Engineer: The target is a RidA family protein from Alphaproteobacteria, and the binder is a nanobody. Residues are numbered sequentially along each chain shown.
Target sequence: MHRKIRPAELRTNPNYSHGIEVAPGNRFLAVAGQTGQRPDGSVPDGIAAQADLAWANVLTVLRETGMGPEHIVHYTSYIVSGVDTGPYDEARLRHLGAARPASTKIIVAGLARPELLCEVQAFAAAPVGTEEPVV
Starting nanobody, the first baseline: EVQLVESGGGLVQAGGFLRLSCELRGSTFKYYFVAWFRQAPGKEREFVAGMDVDAFYAEFVKGRFTISRDNAKSTVYLQMSSLKPEDTAIYFCARFVTDGDVDDPENYDYWGRGTQVTVSS

Predicted structure:
């Protein structure tokens, strides 16, 4: 779908692509930062549960526009300093499935609420609909 | 509880073939990068090949080895062809855990016990 860019002269990491190229004819979706919040605003204990929810929330936003993880172009992970990143990475891989978008991971001092341990923002793209013009 | 179990090693003549298997038990296998390393006597472990959704190969084995996976069996395979005496080593599989280099053994959290491959001249 989108073209993965992995130059041979850069170090290769299997968890992401160095770039994702989007051709003309795509619609774009910006996904606001999602945290491990439940619909009622509560936040589960621990990075594993929060990461699972944050990624599930990203996918929920994608679904509203008929998109899935394969349409993600780039995402940024924000993880609070001192948090074990392993369970976060497990949740990310599980939700991304086969998708390997471009990625940035940042360790931060904190997020907007002190109980939040991670946050994910993303950009996605998908071809505009297949409907033919009625002429 | 996570285990990586290698099999398929053995003694083979130069120019021969072997298929190694690595089964991941006790954890979700799908989409994890699993790699093969090898260690000859007196040498350090070196990356051979690894795969999640894409395959990655060390330069010295390109064209001779092929990695594949079967998610239904939670198994990664290393098909080894045109074997040389220099390929004699213990072959280990390992699960990748970080955004670091795939050829650095310290970036792997679980290791198998290894399977011996011996290539005679």
């Amino acid at each position: 779908m989108h073209r993965k860019i992995r130059p041979a002269e850069l170090r290769t990491n299997p968890n992401y692509s160095h770039g994702i190229e989007v051709a003309p004819g795509n619609r774009f979706l910006a996904v606001a930062g999602q945290t491990g919040q439940r619909p009622d605003g509560s936040v589960p204990d621990g990075i594993a549960a929060q990461a699972d929810l944050a990624w599930a929330n990203v996918l929920t936003v994608l679904r509203e526009t008929g998109m899935g993880p394969e349409h993600i172009v780039h995402y940024t992970s924000y993880i609070v300093s001192g948090v074990d990143t392993g369970p976060y990475d497990e949740a990310r891989l599980r939700h991304l499935g086969a998708a390997r978008p471009a990625s940035t991971k940042i360790i931060v001092a904190g997020l907007a609420r002190p109980e939040l341990l991670c946050e994910v923002q993303a950009f996605a793209a998908a071809p505009v609909g297949t409907e033919e013009p009625v002429v | 509880e996570v285990q990586l179990v290698e099999s398929g090693g053995g003694l083979v003549q130069a120019g021969g073939f072997l298929r190694l298997s690595c089964e991941l038990r006790g954890s979700t296998f799908k989409y994890y990068f699993v790699a093969w390393f090898r260690q000859a006597p007196g040498k350090e472990r070196e990356f051979v090949a690894g795969m999640d959704v894409d395959a990655f190969y060390a330069e010295f084995v390109k064209g001779r080895f092929t990695i594949s996976r079967d998610n239904a069996k939670s198994t990664v395979y290393l098909q080894m062809s045109s074997l040389k005496p220099e390929d004699t080593a213990i072959y280990f599989c390992a699960r990748f855990v970080t955004d670091g280099d795939v050829d650095d053994p310290e970036n792997y959290d679980y290791w198998g016990r290894g399977t011996q491959v011996t290539v005679s001249s």

Analyst: A structure prediction model produces both the structures and the binding outcomes discussed here; none of them is measured.

Engineer: The first design is F56Y, in CDR2. The binder's Phe56 lies against the target's Thr12 and Pro14. Is the F56Y variant a poorer binder than the baseline?

Analyst: No, it is predicted to be an equivalent binder, so the baseline stays. Tyr56 keeps both contacts, probably because it is still a large aromatic ring. Nearby, Val53 loses its contact with the target's Ala98, and Asp54 loses its salt bridge with Lys4, with no visible cost in the ranking.

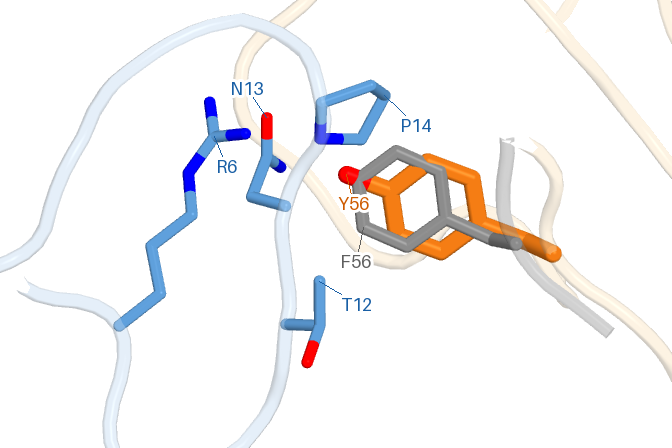
F56Y, with the old side chain in gray, the new one in orange and the target's Arg6, Thr12, Asn13 and Pro14 in blue. In every panel, a dashed line is a polar contact in that particular model; a bond that most other predictions lack is treated as absent in the text.

Engineer: Next is V53S, also in CDR2. Val53 rests on the target's Ala98. What happens to affinity when a small polar residue replaces it?

Analyst: Affinity is predicted to fall, and the baseline stays. Ser53 no longer reaches Ala98 and only grazes the target's Lys4. The likely reason is lost nonpolar contact, since serine is smaller and more polar than valine.

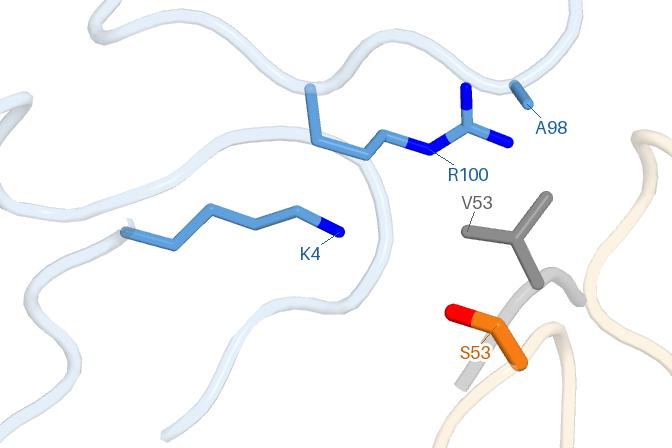
V53S, shown with the target's Lys4, Ala98 and Arg100.

Engineer: Now D99W, in CDR3. Asp99 forms salt bridges with the target's Arg92 and Lys105 and a backbone hydrogen bond to Asn13, but it also sits close to Asp89, a like charge. Does the tryptophan variant hold on more tightly?

Analyst: Seemingly not; its predicted grip stays similar, so the baseline is unchanged. Trp99 lies against the target's Tyr16 and Lys105, while the binder's Thr98 gains contacts with Asp89 and Leu93. The new aromatic surface may make up for the lost salt bridges.

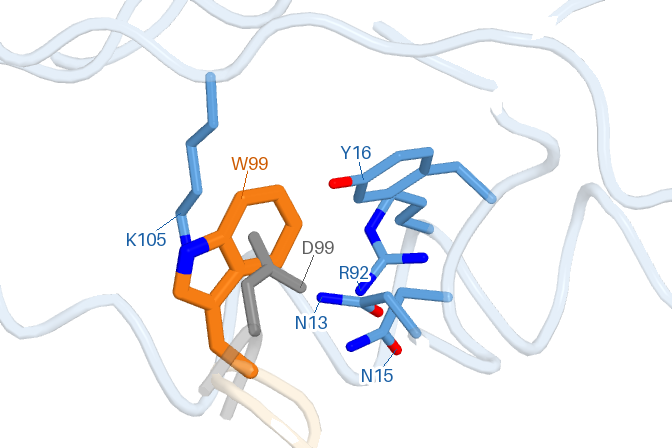
D99W, shown with the target's Asn13, Asn15, Tyr16, Arg92 and Lys105.

Engineer: The next design joins two CDR3 changes, F96Y + T98G. Phe96 touches the target's Pro14 and Asn15, and Thr98 makes a backbone hydrogen bond to Asn15. Is the pair a poorer binder than the baseline?

Analyst: No, it is predicted to be a better binder, and it becomes the new baseline. Tyr96 still covers Pro14, and Gly98 keeps the backbone hydrogen bond to Asn15. Gly100 loses its own backbone bond to Asn13. The contacts don't explain the gain, and the pair doesn't show which change brings it.

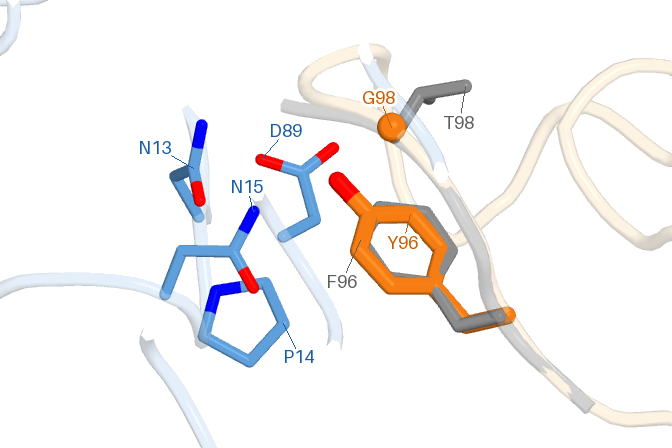
F96Y + T98G, shown with the target's Asn13, Pro14, Asn15 and Asp89.

Engineer: On that baseline, D52N in CDR2. Asp52 forms a salt bridge with the target's Arg100. What happens to affinity when the charge goes?

Analyst: Affinity is predicted to hold steady, so the baseline stays. Asn52 gives up the salt bridge, and its side chain instead hydrogen-bonds to the backbone of the target's Pro14. That exchange may balance out, even though Gly98 and Asp99 both lose hydrogen bonds to Asn15.

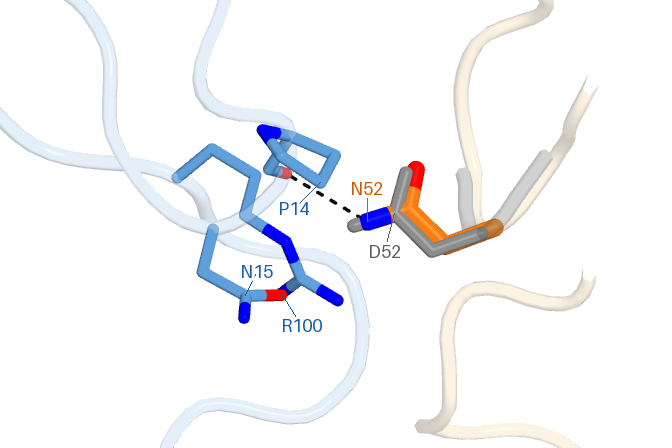
D52N, shown with the target's Pro14, Asn15 and Arg100.

Engineer: Then F33Y + G98H, one change in CDR1 and one in CDR3. Phe33 sits against the target's Pro14, and Gly98 has its backbone hydrogen bond to Asn15. Does this variant hold on more tightly?

Analyst: Seemingly not; its grip is predicted to loosen, and the baseline stays. Tyr33 still meets Pro14, but His98 has no lasting contact with the target, and Asp99 loses its backbone bond to Asn13. Histidine's bulk may disturb this part of CDR3, though the two changes are not separated.

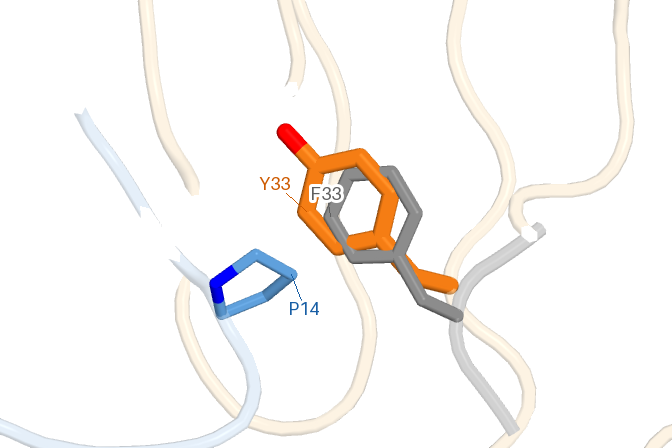
F33Y, shown with the target's Pro14.

Engineer: D54G is next, in CDR2. Asp54 forms salt bridges with the target's Lys4 and Arg6. Is the glycine variant a poorer binder than the baseline?

Analyst: Yes, a far poorer one by prediction, so the baseline stays. The model can no longer place this binder on the target with confidence, which leaves no new contacts to read. The plain inference is that the site needs a negative charge facing those two basic residues, and glycine has no side chain to carry one.

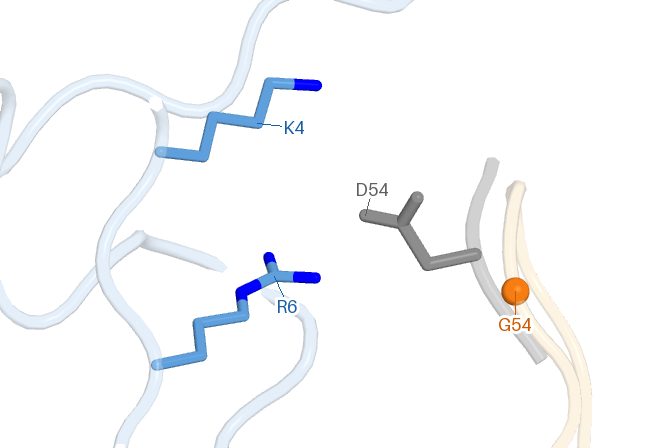
D54G, shown with the target's Lys4 and Arg6.

Engineer: Back to CDR3 with Y96Q. In the baseline, Tyr96 covers the target's Pro14. What happens to affinity with glutamine there?

Analyst: Affinity is predicted to fall, and the baseline stays. Gln96 makes only slight contact with Pro14 and Asn15, although Asp99 now touches Asn15. A polar, non-aromatic side chain is probably a weaker partner for proline.

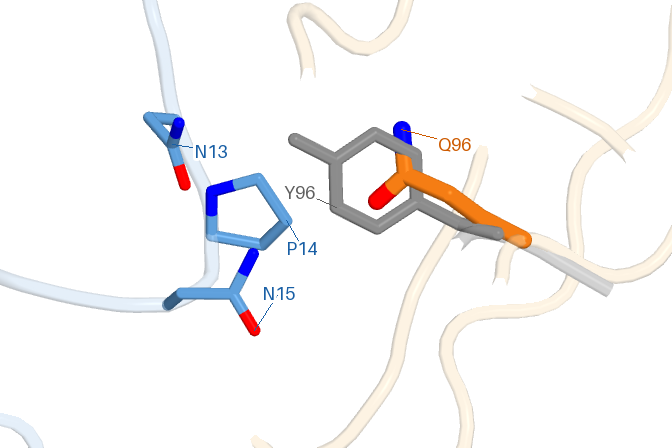
Y96Q, shown with the target's Asn13, Pro14 and Asn15.

Engineer: Now four changes at once: Y32R + D52I + V53D + F56V. Tyr32, in CDR1, touches the target's Leu93. The other three are in CDR2: Asp52 pairs with Arg100, Val53 lies on Ala98 and Arg100, and Phe56 covers Arg6, Thr12 and Pro14. Does the combination hold on more tightly?

Analyst: Seemingly not; the predicted grip loosens, and the baseline stays. Arg32 keeps Leu93, but Ile52 makes only faint contact, and Asp53 and Val56 have no lasting contact at all. Asp54 also loses its salt bridge with Lys4. New CDR3 contacts with Asn13, Asn15 and Asp89 don't make up for this. Lost CDR2 contact is the likely cause, but no single change can be blamed.

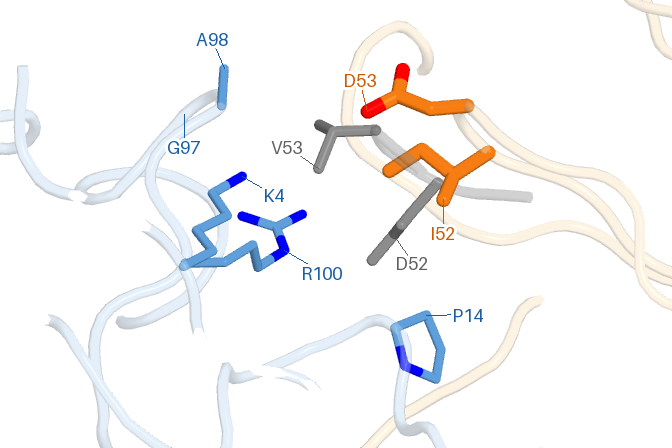
V53D + D52I, shown with the target's Lys4, Pro14, Gly97, Ala98 and Arg100.

Engineer: Y96R + V102I, both in CDR3. Tyr96 covers the target's Pro14, and Val102 touches Thr12 and Pro14. Is this pair a poorer binder than the baseline?

Analyst: No, it is predicted to be an equivalent one, and the baseline stays. Arg96 still lies on Pro14 and adds hydrogen bonds to Asn13 and Asn15. Ile102 keeps Pro14 but not Thr12, and Asp99 gains a salt bridge with Arg92. Arginine may be tolerated because its long side chain still covers the proline.

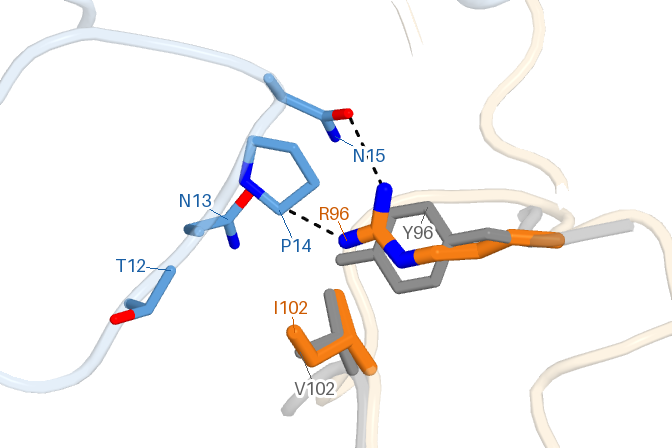
Y96R + V102I, shown with the target's Thr12, Asn13, Pro14 and Asn15.

Engineer: Another set of four: Y31N + F56V + G98H + D101Q. In CDR1, Tyr31 touches the target's Gly97 and Ala98 and makes a backbone hydrogen bond to Arg100. Phe56 covers Arg6, Thr12 and Pro14, Gly98 has its backbone bond to Asn15, and Asp101, in CDR3, forms a salt bridge with Arg11. What happens to affinity?

Analyst: Affinity is predicted to fall, so the baseline stays. Asn31 loses Ala98, Val56 loses all steady contact, and Gln101 keeps Arg11 only through a hydrogen bond and surface contact. His98 does gain contacts with Gly86 and Asp89. Even so, Asp52 loses its salt bridge, and Val53 loses both its partners. Less aromatic cover and less negative charge may both contribute, but the design can't separate them.

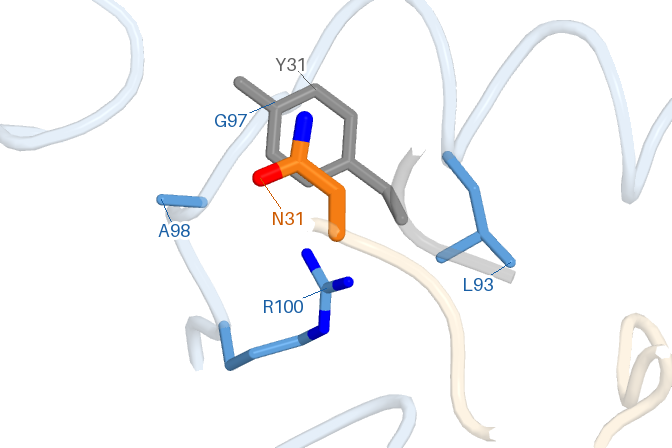
Y31N, shown with the target's Leu93, Gly97, Ala98 and Arg100.

Engineer: A single change again, Y96D. Tyr96 is still the residue over the target's Pro14. Does aspartate there give a tighter hold?

Analyst: Seemingly not; the grip is predicted to loosen, and the baseline stays. Asp96 loses Pro14 and only brushes Asn15. A short, charged side chain is likely a poor match for a proline surface.

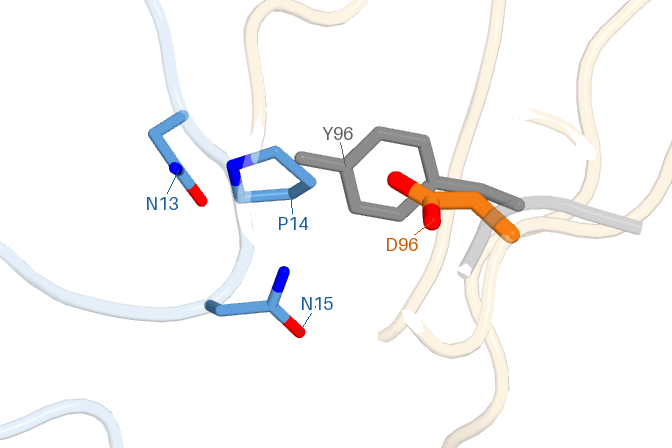
Y96D, shown with the target's Asn13, Pro14 and Asn15.

Engineer: F33L, in CDR1. Phe33 sits against the target's Pro14. Is the leucine variant a poorer binder than the baseline?

Analyst: No, it is predicted to be a better binder, and it becomes the new baseline. Leu33 keeps the Pro14 contact, and Val102 gains a backbone-to-backbone hydrogen bond with the target's Thr12. Perhaps the smaller nonpolar side chain simply fits better here, but the contacts give only a partial explanation.

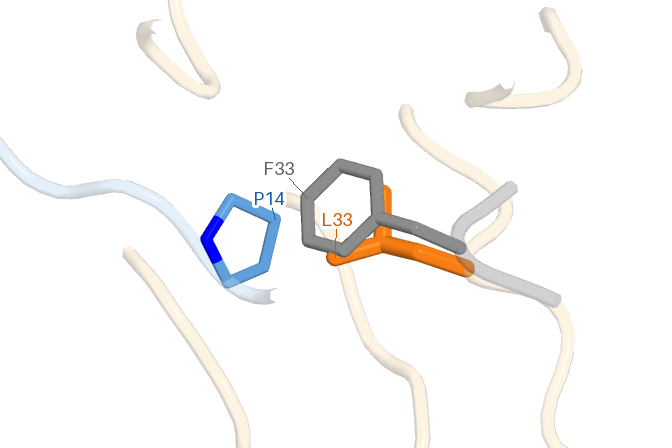
F33L, shown with the target's Pro14.

Engineer: On that baseline, Y31L + L33I + F56W + D99S. Tyr31 touches the target's Leu93, Gly97 and Ala98, Leu33 touches Pro14, and Phe56 covers Arg6, Thr12 and Pro14. Asp99 has hydrogen bonds to Asn13 and Asn15 and a salt bridge with Lys105. What happens to affinity?

Analyst: Affinity is predicted to fall sharply, and the baseline stays. The model finds no placement it trusts, so there are no new contacts to compare. Losing the charge at position 99 might matter, but with four changes together the cause stays open.

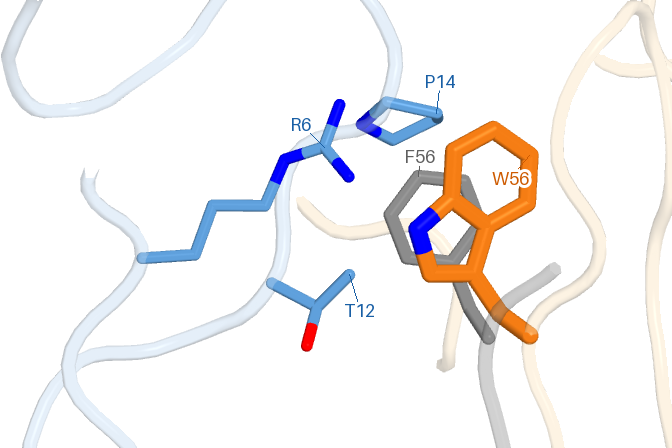
F56W, shown with the target's Arg6, Thr12 and Pro14.

Engineer: Next, D52N + Y96L + D101L + N107D. Asp52 pairs with the target's Arg100, Tyr96 covers Pro14, and Asp101 pairs with Arg11. Asn107, in CDR3, has no steady contact with the target. Does this variant hold on more tightly?

Analyst: Seemingly yes, by prediction, and it becomes the new baseline. Asn52 hydrogen-bonds to Asn15 and to the backbone of Pro14. Leu96 keeps Pro14 and adds a backbone hydrogen bond to Asn15. Leu101 still lies on Arg11 without the salt bridge, and Asp107 touches nothing steadily. Elsewhere, the binder's Arg95 gains a salt bridge with the target's Glu90. The added polar contacts may help, but the gain belongs to the set, not to any one change.

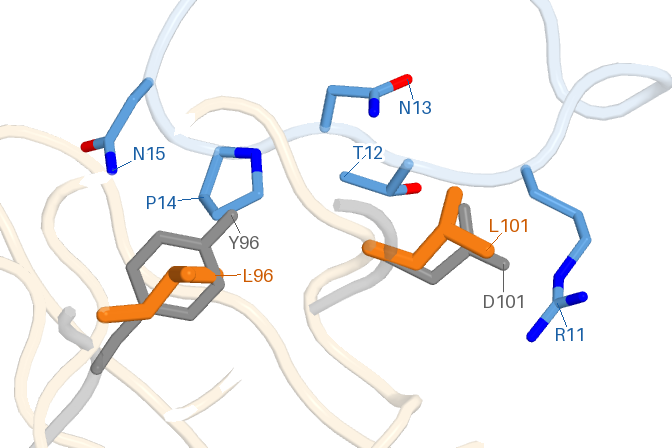
D101L + Y96L, shown with the target's Arg11, Thr12, Asn13, Pro14 and Asn15.

Engineer: V53S returns, now on this baseline, where Val53 touches the target's Ala98 and Arg100. Is it a poorer binder this time?

Analyst: No, it is predicted to be an equivalent binder, and the baseline stays. Here Ser53 keeps contact with Ala98 and its side chain hydrogen-bonds to that residue's backbone. Holding on to Ala98 may be why serine costs less here than in the earlier background.

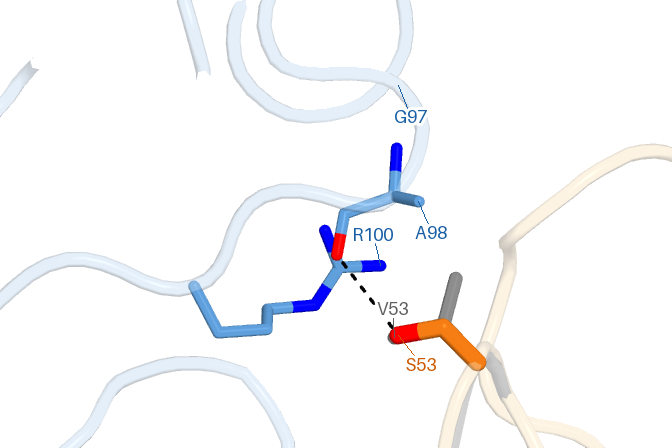
V53S, shown with the target's Gly97, Ala98 and Arg100.

Engineer: Which design stands as the overall best?

Analyst: The baseline carrying F33L, D52N, F96L, T98G, D101L and N107D relative to the start. It is predicted to bind far better than the starting nanobody, though whether it truly binds is unknown.
Best design: EVQLVESGGGLVQAGGFLRLSCELRGSTFKYYLVAWFRQAPGKEREFVAGMNVDAFYAEFVKGRFTISRDNAKSTVYLQMSSLKPEDTAIYFCARLVGDGLVDDPEDYDYWGRGTQVTVSS

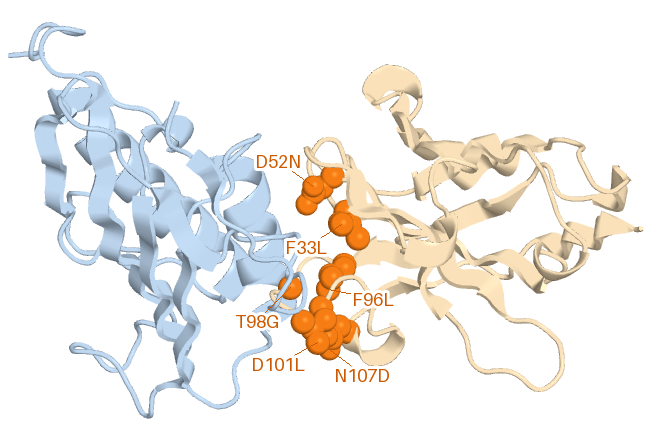
The whole complex, with the target in pale blue, the binder in pale orange and the side chains that differ from the start as orange spheres.

Engineer: So what does this target want from a binder?

Analyst: The predictions favor a negative charge at position 54 above all, facing the target's Lys4 and Arg6. Removing it is the most damaging single change.

They also favor side chains that cover Pro14. At position 96, leucine, tyrosine and phenylalanine all appear in good designs, and arginine is tolerated alongside V102I, but glutamine and aspartate weaken binding. At 33, leucine beats phenylalanine. At 56, phenylalanine and tyrosine serve equally; valine and tryptophan appear only in weaker combinations, so they are doubtful rather than excluded.

Position 53 should keep touching Ala98. Valine does so reliably, while serine depends on the background. Position 52 accepts either aspartate or asparagine. Position 99 tolerates tryptophan in place of aspartate, so its charge is not strictly required. At 101, leucine sits in the best design, so the salt bridge with Arg11 looks dispensable there.

Glycine at 98 is a sensible choice, since histidine appears only in weaker combinations. Tyr31 is best kept for a similar reason: its replacements come only in losing sets, never alone.

The main things to avoid are losing the charge at 54 and putting a small polar or acidic side chain where Pro14 needs cover.